# Side-chain swaps in a minibinder against elongation factor P

Target, elongation factor P from Alphaproteobacteria: MKIQTNEIRIGNILENNGKRCIVLKTATFKAGKGGAYIQVEMRDLKTRNKVNERWRTSDHVDKLEVVSRKCSFLFSDGPNSTFMDSENFEQFSVENSILGQGAKFLKENMSVTIDLIDNQAVAVLLPKTISMKISETETALKGQTATSSFKPATLENGVKIMVPGHIEVGTRILINTTDNTYSGKE

Starting minibinder: MSLYERVLEKLAERPGNISPSRVFAAVMQVMQAAGVDDPDEFSRLLRQAFLELNPGGDAAEIEREADEAVDRYLELFRRFIERQRERRQ

All structures and binding effects described here were predicted by computation, and none was measured in the laboratory.

(1) The swaps R14→T, S21→H, L76→Y and R83→K were together predicted to destabilize the complex relative to the starting design, which remained the reference. In that design, binder R14 lay against target F75 and formed a salt bridge with target D77, while binder S21 hydrogen-bonded to target E108 and the backbone of target L74. Binder L76 and R83 only grazed the target. The variant could not be placed reliably. Loss of the salt bridge and crowding at position 21 were plausible causes, but the four effects could not be separated.

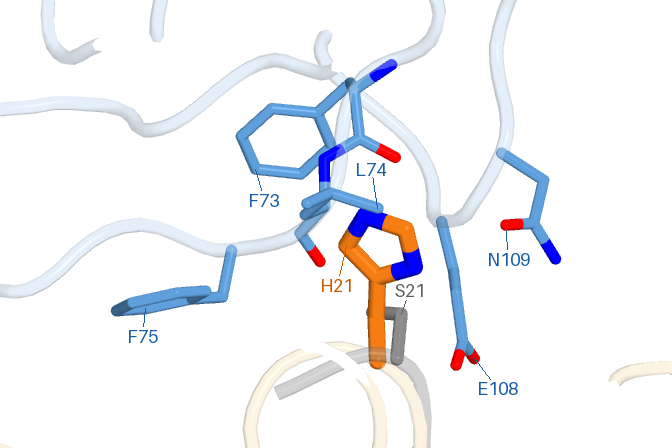
S21→H overlaid on the reference pose near target L74, F75 and E108, with the old side chain gray, the new one orange and target residues blue. Here and below, any dashes link polar atoms that lie close in one sampled model; the description keeps to bonds found in a majority of the models.

(2) R83→V alone was expected to enhance affinity. The arginine, in binder helix 4, had only brushed target E87 and N88, whereas the valine packed against target F89. A short nonpolar side chain probably suited this aromatic ring better than a long, charged one that had formed no salt bridge. This variant became the reference.

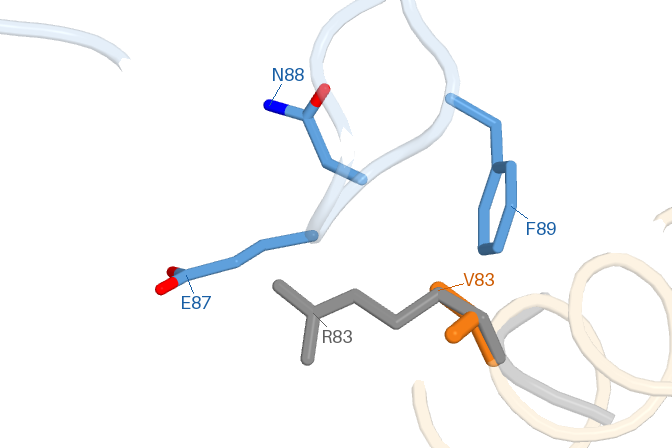
R83→V beside target E87, N88 and F89.

(3) The calculation strongly disfavored the combination of R22→N, M28→Y, Y73→A and R79→V. In the reference, binder R22 and R79 rested on target F75 and F89, respectively, binder Y73 hydrogen-bonded to target N109, and binder M28 lightly touched target Q91. Shortening three of these side chains may have removed support from several parts of the interface at once. No dependable model of the complex emerged to confirm this, and the swaps were dropped.

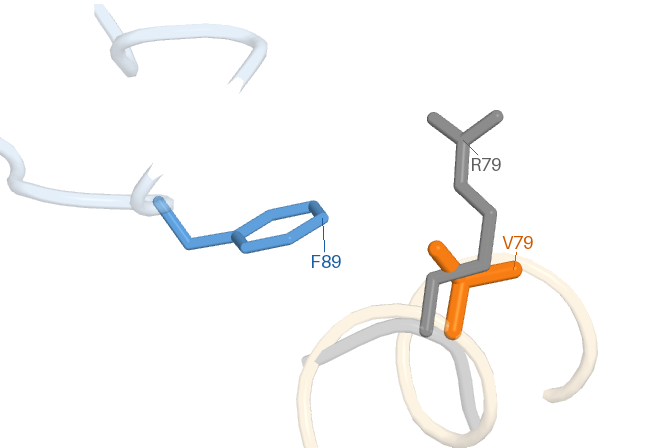
R79→V overlaid on the reference pose beside target F89.

(4) R79→Y was predicted to destabilize the complex greatly and was not kept. Binder R79 had packed against target F89, and the tyrosine variant had no well-defined binding position. Arginine can lay its flexible chain and flat, charged tip against an aromatic ring, an arrangement that the stiffer tyrosine may have been unable to reproduce.

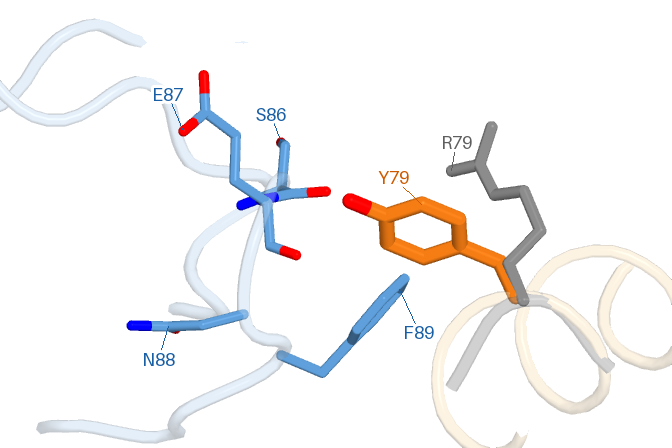
R79→Y superimposed on the reference pose near target S86, E87, N88 and F89.

(5) R22→W was expected to reduce affinity. The arginine, in binder helix 2, had leaned on target F75, but the tryptophan's contacts could not be assigned with confidence. As at position 79, an aromatic residue did not substitute for arginine beside a target phenylalanine, perhaps because of its shape or the lost charge. R22 was retained.

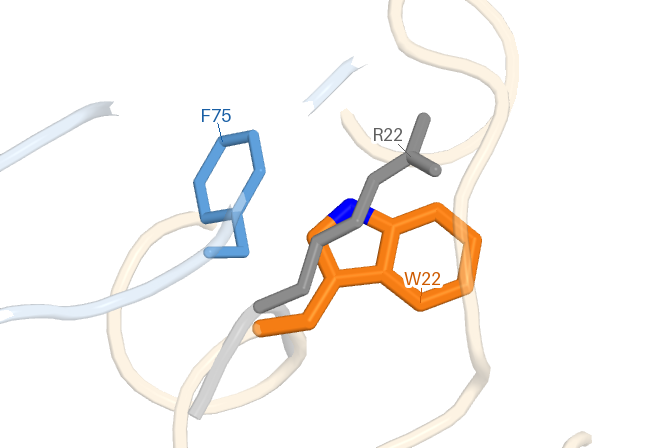
R22→W next to target F75.

(6) S21→F was disfavored by the calculation, leaving the reference unchanged. Binder S21 had sat against target L74 and E108 and hydrogen-bonded to the L74 backbone. Phenylalanine could not form that bond and probably needed more room than was available so near the target's main chain, although the variant's own placement was uncertain.

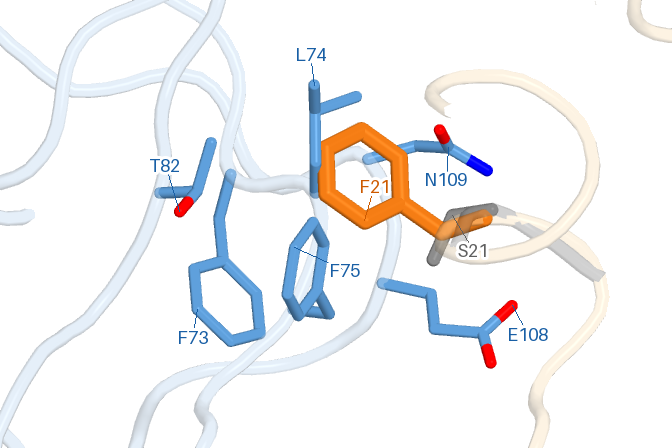
S21→F overlaid on the reference pose among target F73, L74, F75 and E108.

(7) A variant carrying R14→D, P20→V, F80→H and V83→R was predicted to destabilize the complex. Binder R14 had contacted target F75, D77 and T82, binder F80 and V83 had both packed against target F89, and binder P20 had just reached target E108. No reliable new contacts were obtained. Aspartate at position 14 may have turned the salt bridge with target D77 into a repulsion, and V83→R reversed the favorable swap of variant 2. No single cause was isolated, and the set was discarded.

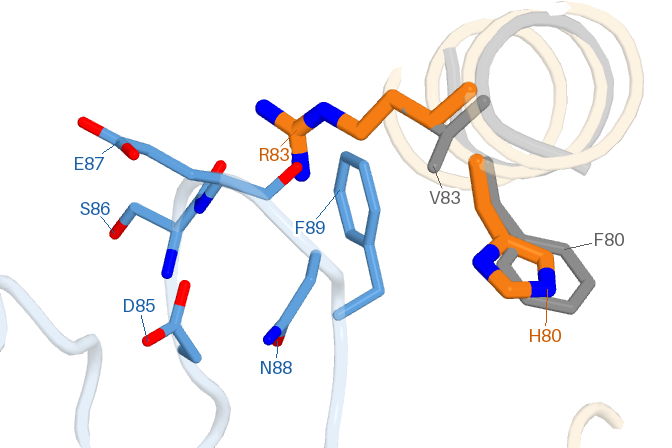
V83→R and F80→H superimposed on the reference pose near target S86, E87, N88 and F89.

(8) A25→M was expected to reduce affinity sharply and was not carried forward. Binder A25, in helix 2, had packed against target F75 while its backbone hydrogen-bonded to target Q91. With methionine, the binding geometry was unresolved. The helix probably approached the target too closely here to accommodate a long side chain.

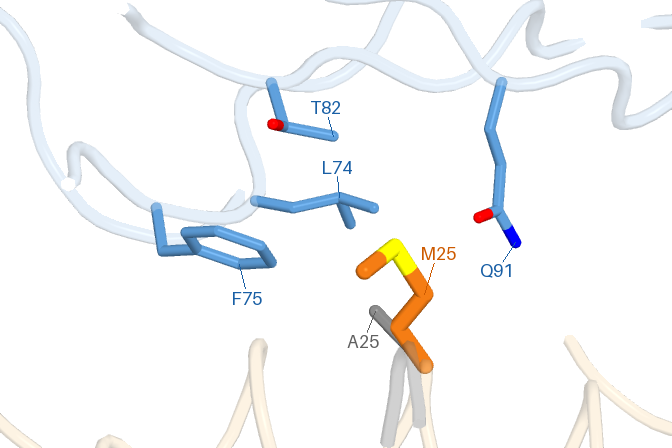
A25→M with target L74, F75, T82 and Q91.

(9) A25→K was strongly disfavored as well, so the alanine stayed. The modelling gave no trustworthy arrangement to replace its contacts with target F75 and Q91. Lysine would have brought a charge to a largely nonpolar spot, but the similar result with uncharged methionine suggested that size was the shared problem.

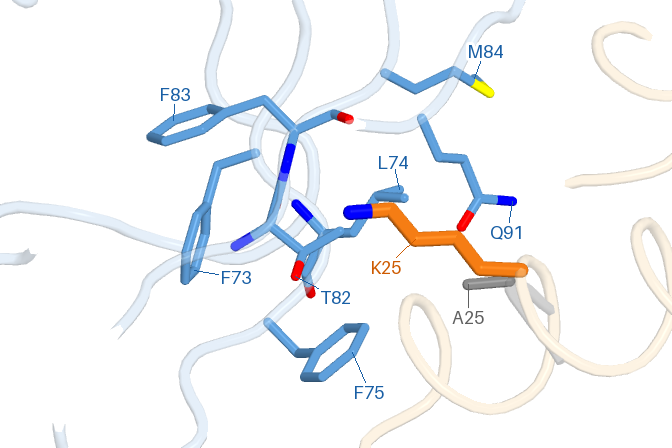
A25→K overlaid on the reference pose near target L74, F75, T82, M84 and Q91.

(10) S21→D was predicted to destabilize the complex severely and was rejected. The serine's hydrogen bond to the backbone of target L74 was again at stake, and the variant could not be positioned with confidence. Charged aspartate lacks serine's hydroxyl donor and would have sat close to target E108. Repulsion between the two acids may explain why it fared worse than the bulkier phenylalanine.

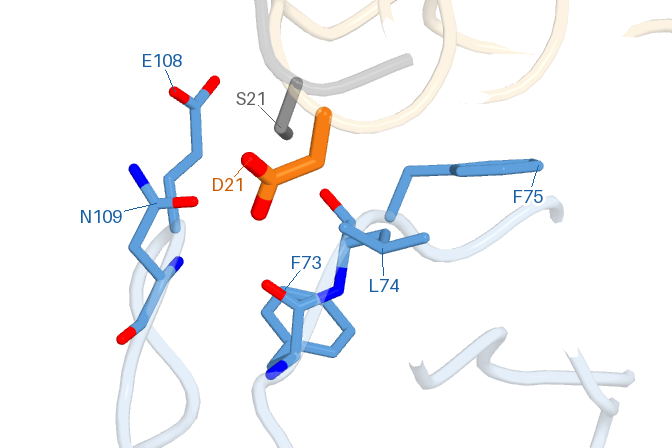
S21→D superimposed on the reference pose beside target L74, E108 and N109.

(11) Q32→R was favored by the calculation and entered the reference. Neither glutamine nor arginine made a persistent target contact from this position in binder helix 2, so the contacts did not explain the gain. Longer-range attraction to acidic target residues such as E87 and E90 was one possibility.

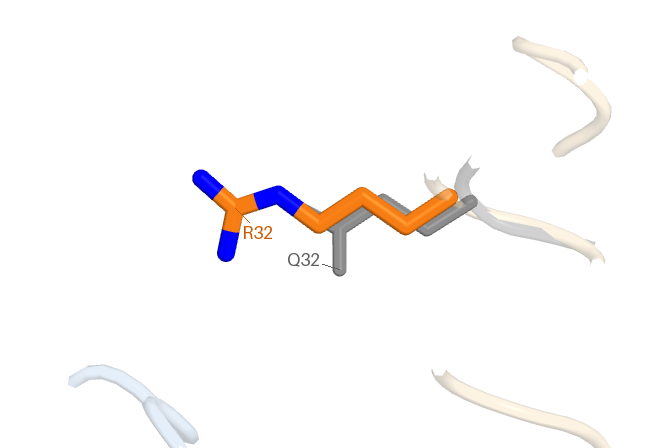
Q32→R, with no target residue near enough to be drawn.

(12) Together, P20→G, S21→G, M28→F and Y73→W were predicted to stabilize the complex. Binder F28 packed against target M84 and F89, where methionine had only skimmed target F89 and Q91. Binder W73 gave up the tyrosine's hydrogen bonds to target E108 and N109 but lay against both residues and target L74. Binder G21 lost the serine's side-chain contacts while keeping a backbone hydrogen bond to target E108, and position 20 remained marginal. Elsewhere, binder R72 gained a salt bridge with target E108 and a backbone hydrogen bond to target N109, binder L76 settled onto target M84, and binder R14 stopped packing against target D77. Broader nonpolar contact may have outweighed the lost hydrogen bonds, although no swap could be credited individually. All four were carried into the reference.

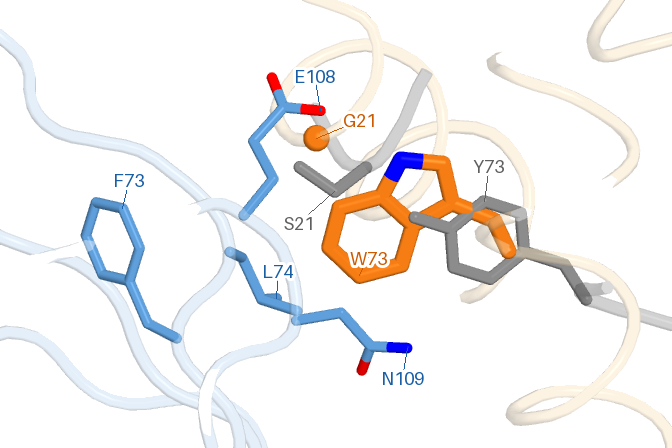
S21→G and Y73→W with target F73, L74, E108 and N109.

(13) The set G21→Y, F24→Y, F28→W and Q29→L was expected to reduce affinity substantially and was not adopted. In the reference, binder F24 covered target L74 and M84, binder F28 covered target M84 and F89, and binder G21 and Q29 hydrogen-bonded to target E108 and Q91, respectively. The variant lacked a credible docked structure. Tyrosine at position 21 recalled the disfavored phenylalanine there, but crowding by the other enlarged rings or loss of the glutamine's bond could also have contributed.

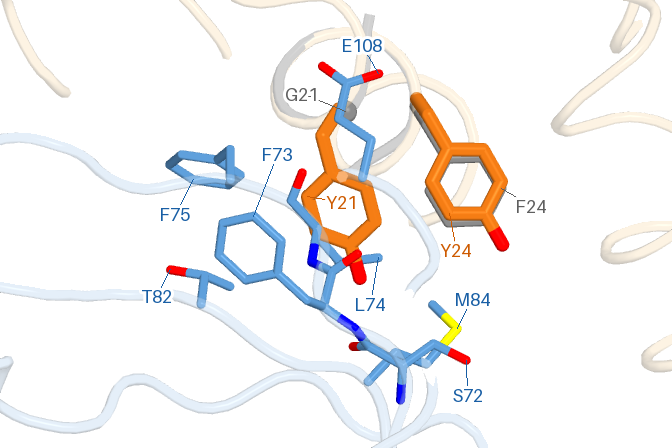
G21→Y and F24→Y overlaid on the reference pose near target L74, F75, M84 and E108.

(14) F80→L was strongly disfavored by the calculation. Like the phenylalanine, binder L80 packed against target F89, and it also reached target S86. Binder R32 and Q84 gained packing with target F89, binder L76 shifted from target M84 to N109, and binder R72 lost its backbone hydrogen bond to target N109. These mixed changes did not readily explain so large a penalty, though the aromatic ring may have been needed to seat helix 4. F80 was kept.

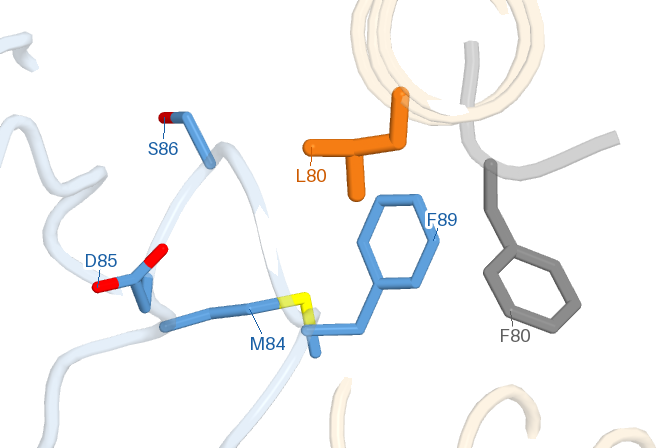
F80→L beside target M84, D85, S86 and F89.

(15) Combining F28→W, Q29→V, R32→E and V83→E was predicted to destabilize the complex markedly. By this stage, binder R32 in the reference hydrogen-bonded to the backbone of target N88 and F89, binder F28 and V83 both touched the F89 ring, and binder Q29 bonded to target Q91. The variant's contacts were uncertain. Its glutamates may have been repelled by this acidic stretch of the target, and valine could not supply the glutamine's side-chain bond. The reference was retained.

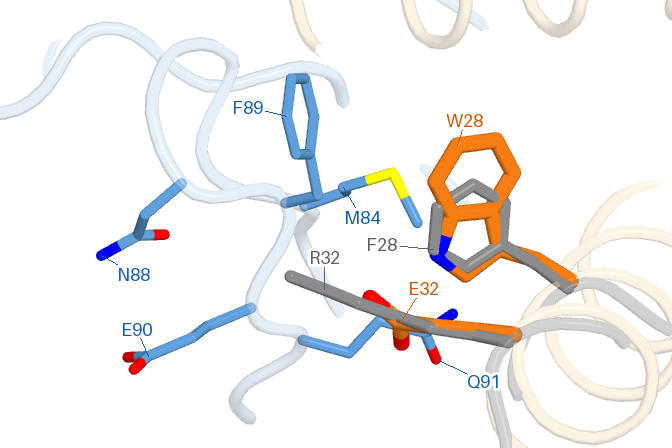
F28→W and R32→E with target M84, N88, F89, E90 and Q91.

(16) G21→E, A25→L, F28→Q and L76→S were jointly expected to reduce affinity greatly and were not kept. Binder G21 and A25 had made backbone hydrogen bonds to target E108 and Q91, respectively, and binder F28 and L76 had both rested on target M84. No convincing bound arrangement was found. Likely liabilities included an acid near target E108, excess bulk at position 25 and polar groups facing a hydrophobic patch, but their shares remained unknown.

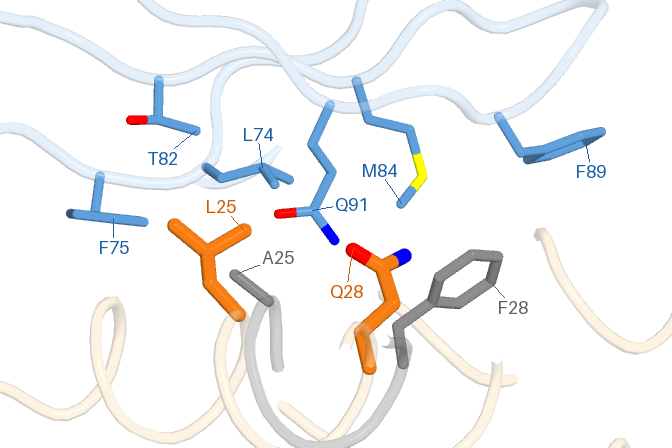
F28→Q and A25→L superimposed on the reference pose near target F75, M84, F89 and Q91.

The best design overall was variant 12, which carried P20→G, S21→G, M28→F, Q32→R, Y73→W and R83→V. It was strongly favored over the starting design, and its interface was predicted with confidence.

Final minibinder: MSLYERVLEKLAERPGNISGGRVFAAVFQVMRAAGVDDPDEFSRLLRQAFLELNPGGDAAEIEREADEAVDRWLELFRRFIEVQRERRQ

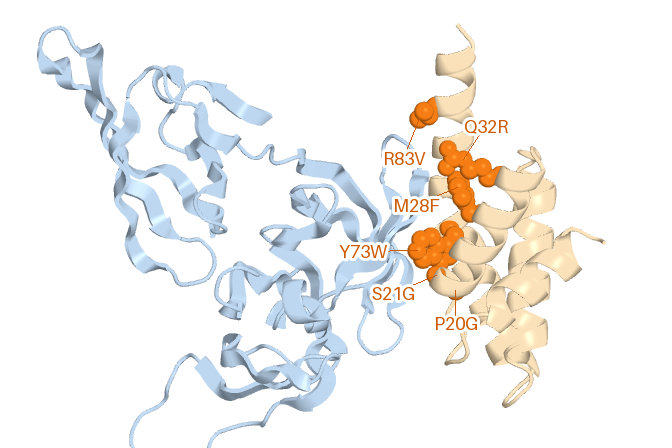
The whole final complex, with the target pale blue, the binder pale orange and side chains that differ from the start shown as orange spheres.

The predictions favored a binder whose helices 2 and 4 covered the nonpolar strand residues L74, F75, M84 and F89 of the target. Aromatic side chains at binder F24, F28, W73 and F80 supplied much of this cover, helped by aliphatic L76 and V83. Of these, only F80 and V83 were supported by single swaps. Small residues were preferred where helix 2 came closest, with glycine or serine at position 21 and alanine at 25. Arginine was preferred to the aromatic replacements tried at 22 and 79.

Around this core, the favored design paired binder R14 and R72 with target D77 and E108, and binder Q29 with target Q91, while binder R32 and R87 hydrogen-bonded to the target backbone from E87 to F89. The predictions argued against bulk at binder positions 21 and 25, an acid at 21, and leucine in place of F80. Acids at 14, 32 and 83 and tryptophan at 28 also appeared in disfavored variants, but only alongside other swaps, so the case for avoiding them was weaker.